Engineer: The target is a transcriptional regulator from the Terrabacteria group, possibly just one domain of it: MAWKFDNNIPIYIQISNTIKLQIVTNQLKSGDKLPTVRDLAEIAGVNPNTVQRALSDLETEGFVYSVRTTGRFVTDNQELITQTRLHLAQKELENFVNNMLDLGFKHDDLTGQLDDYLKGVTYE

The starting design is a 64-residue minibinder: MSPMQRRLLRLAQRVLKKMIEKGDSPERIAATKRFIRKLKNDAGSITLAEALRFIFNAERYENQ

In silico complex, binder last:
């Protein structure tokens, strides 16, 4: 395996999540053609069936569509893209809050900590 | 460096050349240069997600 991966997550999920994130951040735009299964498998160093599984899952979820003999393309469904981006943002907020509380910060501290980080001020 | 990492390096170098020729943004050119340096100097730290992100961004230049 040529790349680092998360041992706690199946490889096909890591592939599908990477593609989904590219779509919801507009790095892959609606109507963009995806690389072929062969190309992705070759560069990622994974079994083509693993890539096929990831792409199938994205198609089932509505993030990609197939055009017979032509390939797979990024969805035009802007509502799905927007709702997914907002959902992911909410999960990131939940993770941030939970992690900061585990470190011993209080709820009242969190806004200030975030504000300081966004202003580029390092703690201490 | 693995055969797969060398293949990605060659792709990244071709993409960088095209980005410069087309006058792409300095930020995107710099990001591509950083990725090439990481491939050359610390390829073992590159995650599957990073490699896939580059492949997807590169497709734009290889199909034009």
């Amino acid at each position: 395996m040529a790349w680092k991966f998360d041992n706690n997550i199946p490889i096909y999920i890591q592939i599908s999540n990477t593609i989904k994130l590219q779509i919801v951040t507009n790095q892959l735009k609606s109507g963009d053609k995806l690389p072929t299964v062969r190309d992705l498998a070759e560069i990622a160093g994974v079994n083509p069936n693993t890539v096929q599984r990831a792409l199938s899952d994205l198609e089932t979820e509505g993030f990609v569509y197939s055009v017979r003999t032509t390939g797979r393309f990024v969805t035009d469904n802007q509502e799905l893209i927007t709702q997914t981006r907002l959902h992911l943002a909410q999960k990131e907020l939940e993770n941030f809050v939970n992690n900061m509380l585990d470190l011993g910060f209080k709820h009242d501290d969190l806004t200030g900590q975030l504000d300081d980080y966004l202003k580029g001020v390092t703690y201490e | 460096m693995s055969p797969m990492q060398r293949r990605l390096l060659r792709l990244a170098q071709r993409v960088l050349k095209k980005m410069i020729e087309k006058g792409d943004s300095p930020e995107r050119i710099a990001a591509t240069k950083r990725f090439i340096r990481k491939l050359k100097n610390d390829a073992g730290s590159i995650t599957l997600a990073e490699a896939l992100r580059f492949i997807f961004n590169a497709e734009r230049y290889e199909n034009q």

What does the site look like?

Analyst: The target's helices contribute Gln14, Ile15, Thr18, Ile19 and Gln22, along with Asp39, Leu40, Glu42, Ile43 and Ala44. Its loops supply Met1, Trp3 through Phe5, Gln27, Leu28 and Lys33 through Thr36, and a strand adds Val74. All structures and outcomes here are computed rather than measured, so real binding may differ.

Engineer: Each step modifies the best design so far, the template. What does Ser45Gly + Ala51Asn do to the starting binder?

Analyst: It is expected to hurt. Glycine makes a loop more flexible, and asparagine suits helix 3 less well than alanine, but neither design has a reliable placement on the target, so contacts cannot explain the loss.

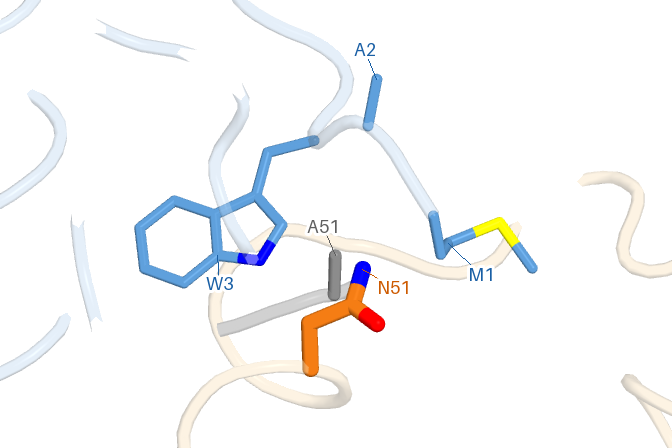
Ala51Asn, with the old side chain gray, the new one orange, and target Met1, Ala2 and Trp3 blue. Dashes in these pictures mark polar contacts in a single prediction; the discussion ignores those that don't recur across predictions.

Engineer: What about Ile46Arg?

Analyst: It scores below the template. A hydrophobic loop residue becomes long and charged, and the complex remains too uncertain to show why that matters.

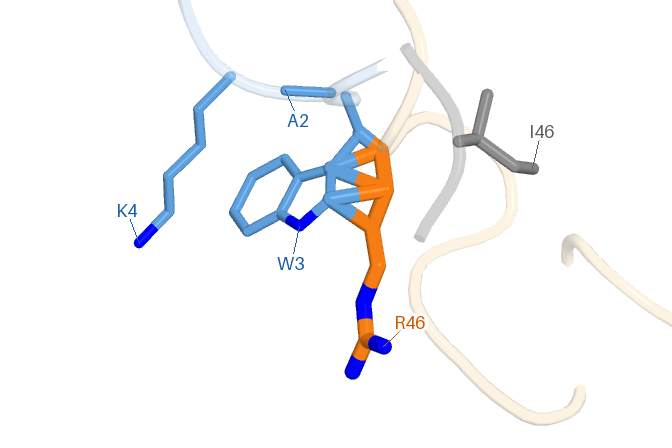
Ile46Arg with target Ala2, Trp3 and Lys4.

Engineer: And Ile46Val?

Analyst: That is predicted to be tolerated, with no real change. Valine keeps the branched, hydrophobic character of isoleucine, but the binder's placement is still unresolved. The starting design remains the template.

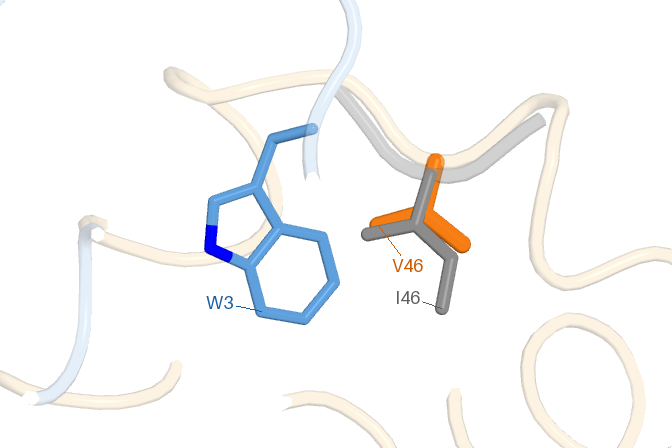
Ile46Val with target Trp3.

Engineer: How does Ala51Leu + Leu52Ile fare?

Analyst: It is a predicted gain and becomes the template. The binder now has a well-defined position, with both helix 3 residues at the interface. Leu51 rests against target Trp3, Ile43 and Ala44, and Ile52 against target Thr18 and Ile19. Covering this largely hydrophobic surface plausibly anchors the helix, though the credit belongs to the pair.

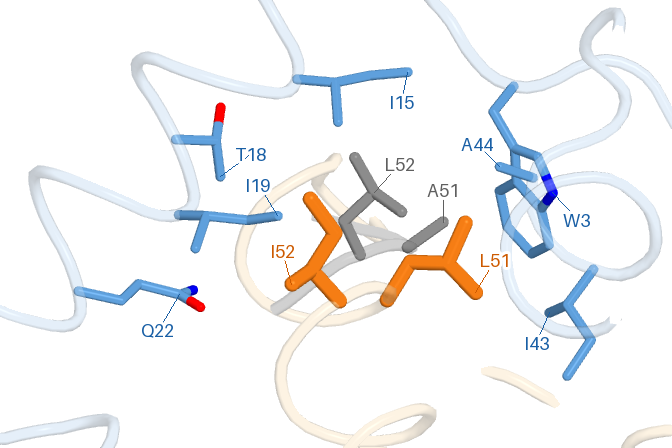
Ala51Leu + Leu52Ile with target Trp3, Ile15, Thr18, Ile19, Gln22, Ile43 and Ala44.

Engineer: What happens with Leu51His + Glu62Pro?

Analyst: The pair is predicted to be very damaging. Leu51's contacts with target Trp3, Ile43 and Ala44 give way to a complex with no dependable arrangement. Histidine may be too polar for that patch. Binder Glu62 has no consistent target contact, but proline could disturb the end of helix 3, so either mutation may contribute.

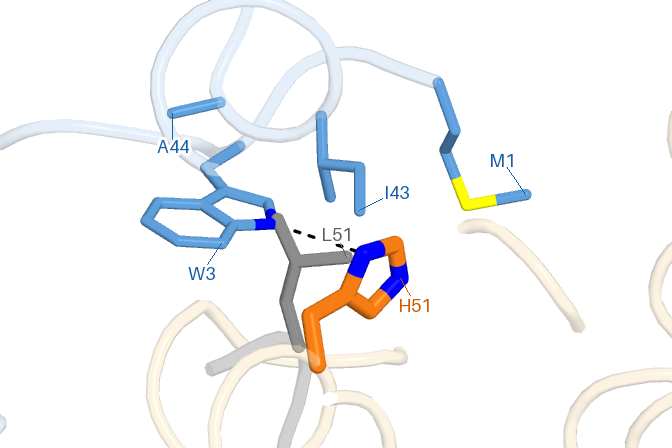
Leu51His with target Met1, Trp3, Ile43 and Ala44.

Engineer: What does Ile55Ala do?

Analyst: It is expected to help greatly, and it is carried forward. On helix 3, isoleucine touches target Pro35, Leu40 and Ile43, while alanine keeps only Pro35 and Ile43. Binder Leu51 loses target Ala44, but binder Phe54 now reaches target Ile43, and binder Glu59 reaches target Lys33. The smaller side chain probably lets the helix settle so that its neighbors engage.

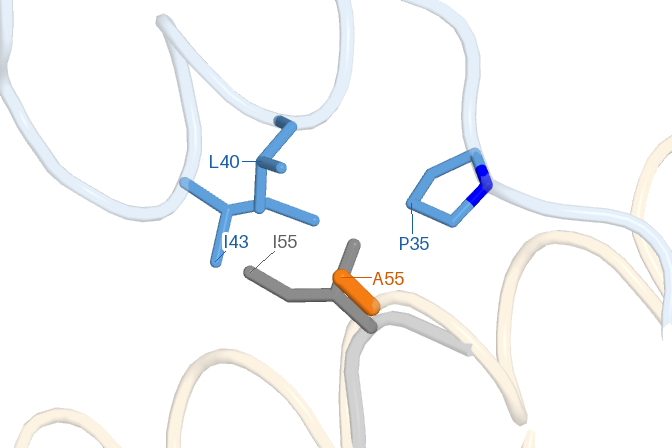
Ile55Ala with target Pro35, Leu40 and Ile43.

Engineer: How about Leu48Gln?

Analyst: That is a large predicted loss. Leu48, early in helix 3, lies against target Phe5, Gln14, Ile15 and Thr18. Glutamine keeps Phe5 and Gln14 and hydrogen bonds to the latter, but gives up Ile15 and Thr18. The new bond apparently cannot repay the lost hydrophobic packing.

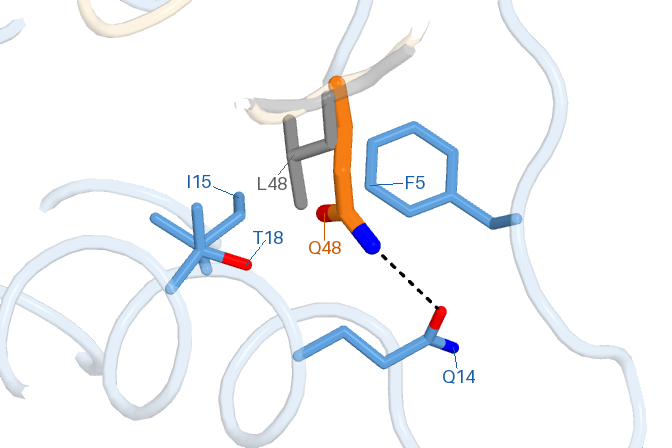
Leu48Gln with target Phe5, Gln14, Ile15 and Thr18.

Engineer: And Phe56Lys?

Analyst: It scores far below the template. The phenylalanine ring extends from helix 3 onto target Leu28, Lys33, Leu34 and Pro35, and with lysine the binder can no longer be placed reliably. A flexible, charged chain is probably a poor substitute for a ring on this mostly nonpolar surface.

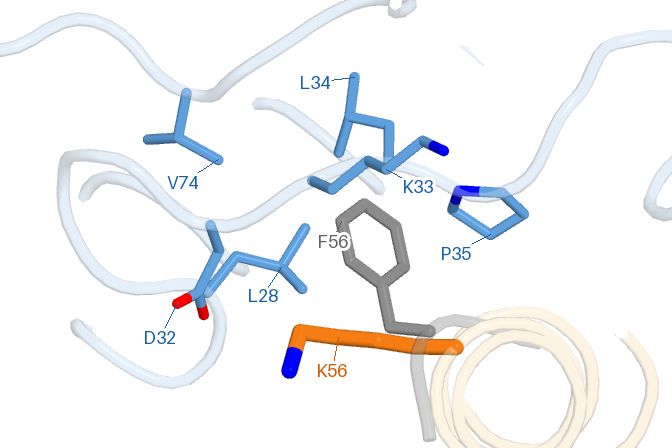
Phe56Lys with target Leu28, Asp32, Lys33, Leu34, Pro35 and Val74.

Engineer: What comes of Ala49Pro?

Analyst: It scores about level with the template and is not kept. The backbone hydrogen bond to target Gln22 survives, proline adds contact with target Thr18, and binder Met4 meets target Glu42, all without a net benefit. Proline often fits in the first turn of a helix, which may explain the tolerance.

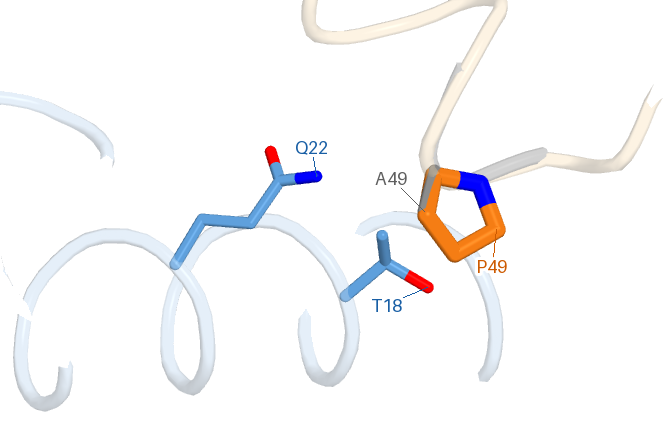
Ala49Pro with target Thr18 and Gln22.

Engineer: What about Ile46Trp + Phe56Gln?

Analyst: This step is computed to be strongly unfavorable. In the template, loop residue Ile46 leans on target Trp3, and Phe56 covers the patch around target Leu28 and Pro35. The variant has no trustworthy placement. Tryptophan may crowd the loop and glutamine may be too polar, but their effects cannot be separated.

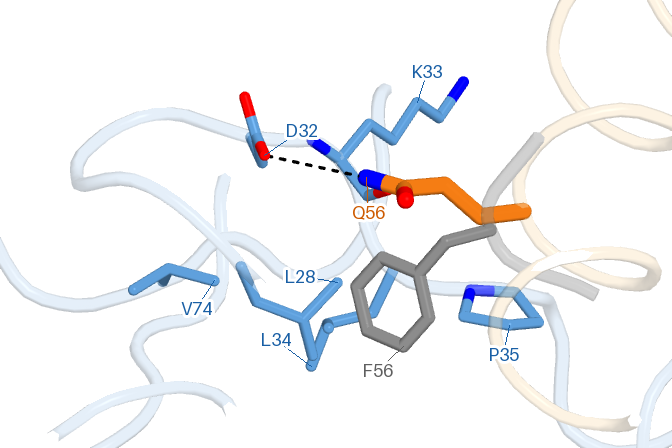
Phe56Gln with target Leu28, Asp32, Lys33, Leu34, Pro35 and Val74.

Engineer: How does Ala55Leu + Glu62Ser compare?

Analyst: It is expected to hurt. Leu55 adds target Leu40 to alanine's contacts, and binder Leu51 regains target Ala44. However, binder Phe54 leaves target Ile43, and binder Arg53 loses its hydrogen bond to target Gln27. The resemblance to the Ile55 design suggests that bulk here shifts the helix. Neither residue at binder position 62 engages the target steadily, though serine could still contribute.

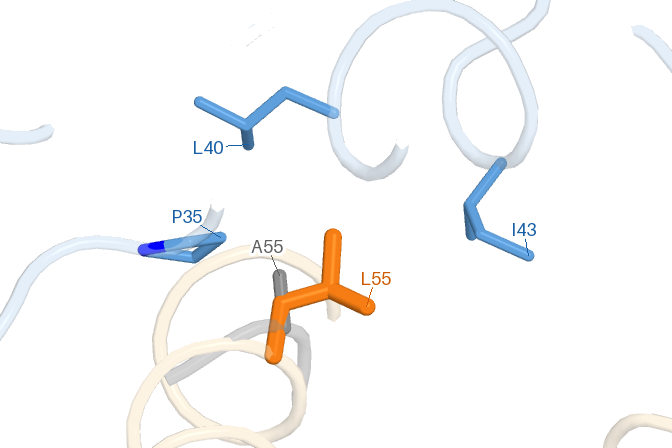
Ala55Leu with target Pro35, Leu40 and Ile43.

Engineer: And Phe56Ala + Glu59Arg?

Analyst: The predicted loss is large. Ala56 only grazes the surface that the ring covers. Glu59, a turn further along helix 3, lies against target Lys33, Leu34 and Pro35 and forms a salt bridge with Lys33, although it sits near the negative target Asp39. Arginine keeps only Lys33, putting positive charges together. Binder Arg53 and Phe54 also lose contacts, while binder Arg28 gains a salt bridge to target Asp32. Both lost packing and reversed charge are plausible causes.

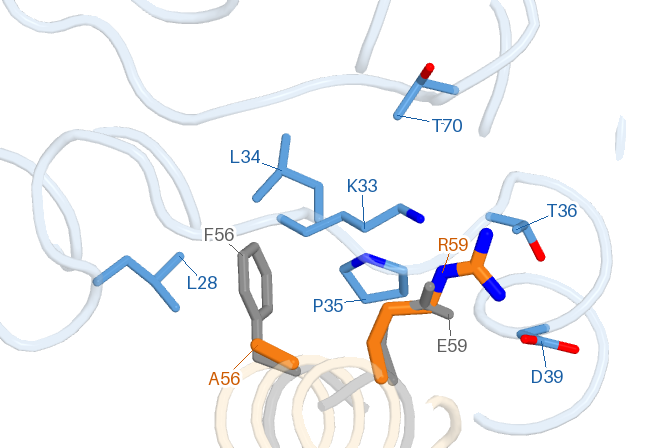
Phe56Ala + Glu59Arg with target Leu28, Lys33, Leu34, Pro35, Thr36, Asp39 and Thr70.

Engineer: What does Ser2Trp do?

Analyst: It is predicted to be neutral, so the template stays. In the binder's N-terminal loop, serine only brushes target Met1. Tryptophan packs against it, but binder Gln5 loses its own contact with that methionine, so the exchange may simply cancel out.

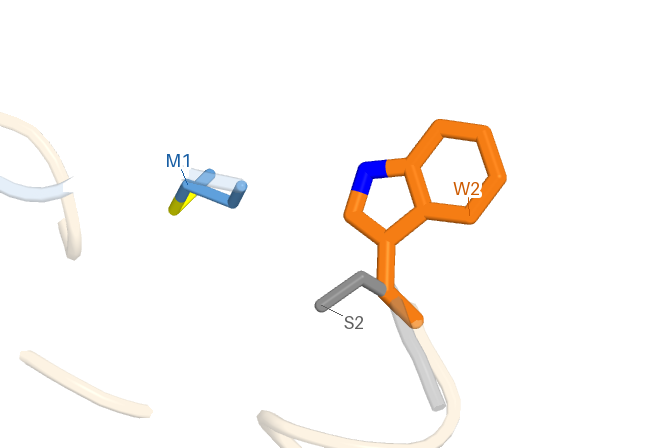
Ser2Trp with target Met1.

Engineer: How about Phe56Trp?

Analyst: It is predicted to be highly damaging. Tryptophan retains target Leu28, Lys33, Leu34 and Pro35 and also reaches target Asp32 and Val74, so the contacts alone do not explain the result. The larger ring may fit awkwardly even while touching more of the target.

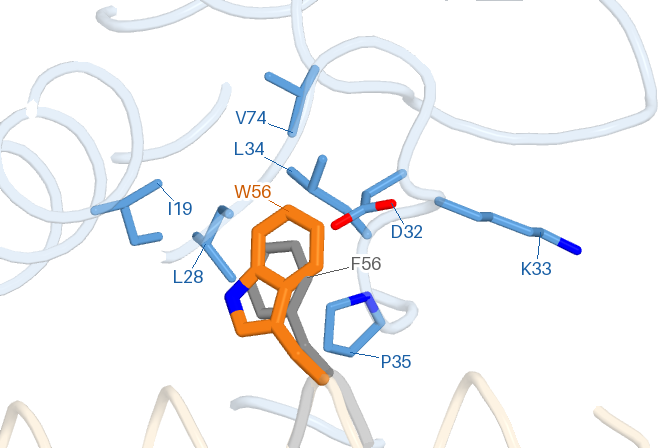
Phe56Trp with target Ile19, Leu28, Asp32, Lys33, Leu34, Pro35 and Val74.

Engineer: What happens with Leu48His + Phe56Leu?

Analyst: It scores far below the template. His48 keeps target Phe5 and hydrogen bonds to the backbone of target Lys4, but leaves Gln14, Ile15 and Thr18. Leu56 keeps target Leu28 and Pro35, trading Lys33 and Leu34 for Gln22. Among other shifts, binder Ile46 gains a backbone hydrogen bond to target Lys4, while the bonds to target Gln22 and Gln27 disappear. Both patches seem less well filled, and neither mutation can be singled out.

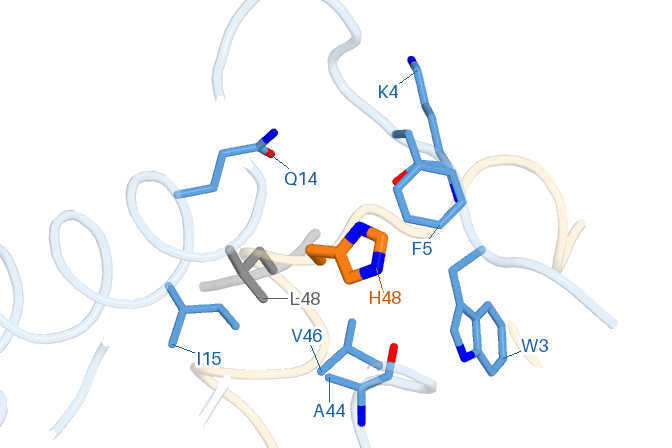
Leu48His with target Trp3, Lys4, Phe5, Gln14, Ile15, Ala44 and Val46.

Engineer: And Leu48Tyr?

Analyst: It is computed to be very unfavorable. Tyrosine stays on target Phe5 but reaches target Ile11 and Val46 in place of Gln14, Ile15 and Thr18. Binder Leu39 picks up target Trp3, and binder Ile46 and Thr47 engage target Lys4. The ring probably cannot sit where leucine does, and the new contacts do not appear to compensate.

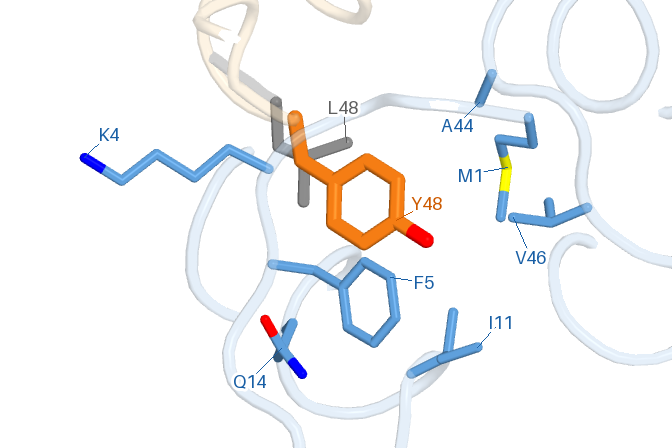
Leu48Tyr with target Met1, Lys4, Phe5, Ile11, Gln14, Ala44 and Val46.

Engineer: What about Arg53Met + Glu62Leu?

Analyst: The pair is predicted to be advantageous and becomes the template. On helix 3, Arg53's hydrogen bond to target Gln27 is replaced by methionine packing against target Gln27 and Leu28. Binder Arg60 loses a salt bridge to target Asp32, so nonpolar contact may be worth more here than those polar links. Leu62, like the glutamate, makes no lasting target contact, but it could act through the helix, and the two share the credit.

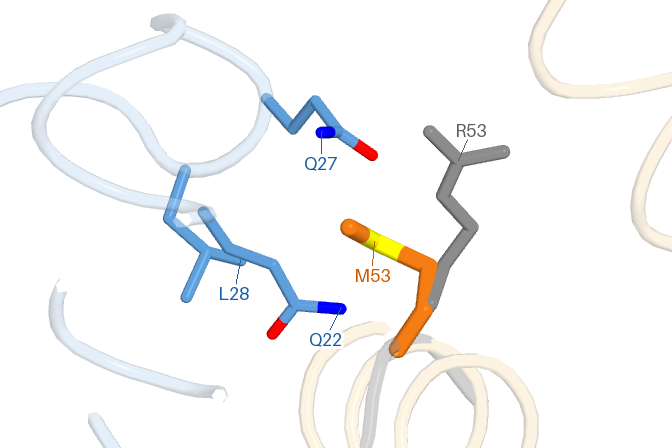
Arg53Met with target Gln22, Gln27 and Leu28.

Engineer: How does Leu48Gly fare?

Analyst: It is a predicted loss. In this template Leu48 contacts target Phe5, Gln14 and Ile15, whereas glycine merely skims target Trp3 and Thr18. Binder Ile52 leaves target Ile15 and picks up Trp3 and Gln22, binder Leu51 meets target Met1, and binder Leu8 and Ile46 lose target Trp3. Removing the side chain likely leaves a gap that this rearrangement cannot make up for.

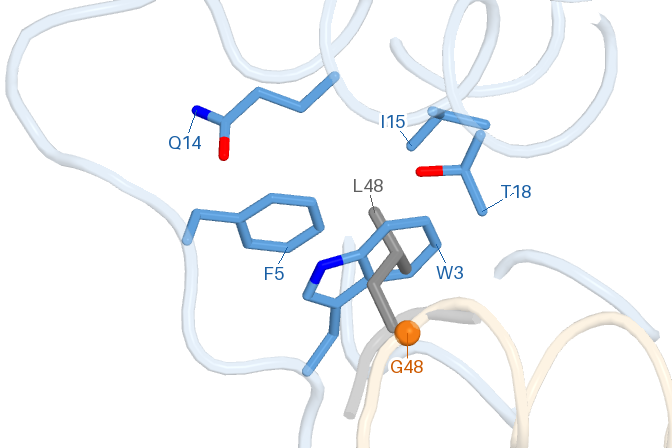
Leu48Gly with target Trp3, Phe5, Gln14, Ile15 and Thr18.

Engineer: And Gln13Arg + Ala49Pro?

Analyst: It is predicted to be tolerated, with no clear gain, and is not kept. Position 13, on binder helix 1, has no stable target contact with either side chain. Pro49 again adds target Thr18 and preserves the backbone hydrogen bond to target Gln22.

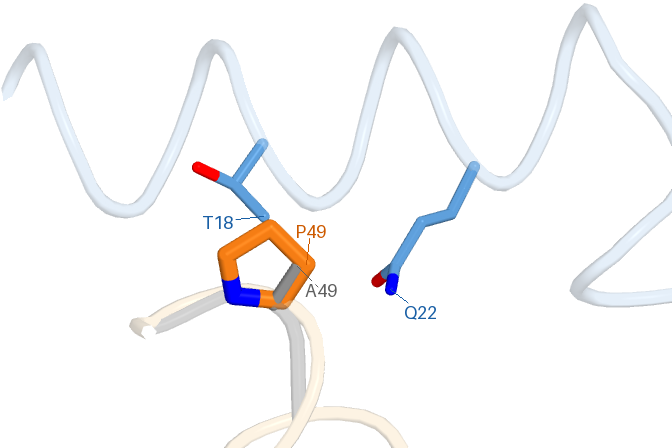
Ala49Pro with target Thr18 and Gln22.

Engineer: Which design comes out best overall?

Analyst: The one carrying Ala51Leu + Leu52Ile + Arg53Met + Ile55Ala + Glu62Leu. It scores far above the start and has a confidently predicted interface. Its sequence is: MSPMQRRLLRLAQRVLKKMIEKGDSPERIAATKRFIRKLKNDAGSITLAELIMFAFNAERYLNQ

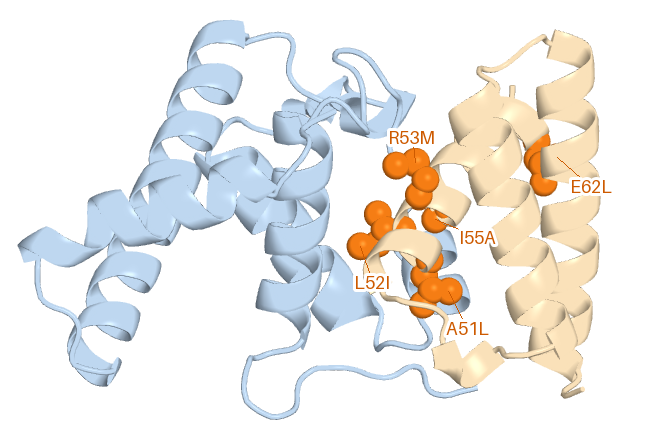
The whole final complex, with the target pale blue, the binder pale orange, and side chains that differ from the start as orange spheres.

Engineer: So what does this target want from a binder?

Analyst: The predictions favor a closely fitted hydrophobic face on helix 3. Leu48, against target Phe5, Gln14 and Ile15, and Phe56, against target Leu28 and Lys33 through Pro35, are preferred in every comparison made. Between them, the favored set is Leu51 with Ile52, covering target Trp3, Ile43 and the helix around Ile19, and a small alanine at 55 facing target Pro35. Met53 beside target Leu28 is also favored, though only assessed together with Leu62.

Around that core, binder Phe54 meets target Ile43, binder Leu8 and Ile46 meet target Trp3, and the backbone at binder position 49 bonds to target Gln22 with either alanine or proline. Modelled salt bridges join binder Glu59 to target Lys33 and binder Arg7 to target Glu42, though no step isolates their value.

The predictions argue against polar residues, rings or glycine at 48, polar, smaller or larger replacements at 56, bulk at 55 and arginine at 46. Less certainly, they also disfavor polar residues at 51 and positive charge at 59. An extra contact or hydrogen bond is not expected to help when it costs the fit of the core.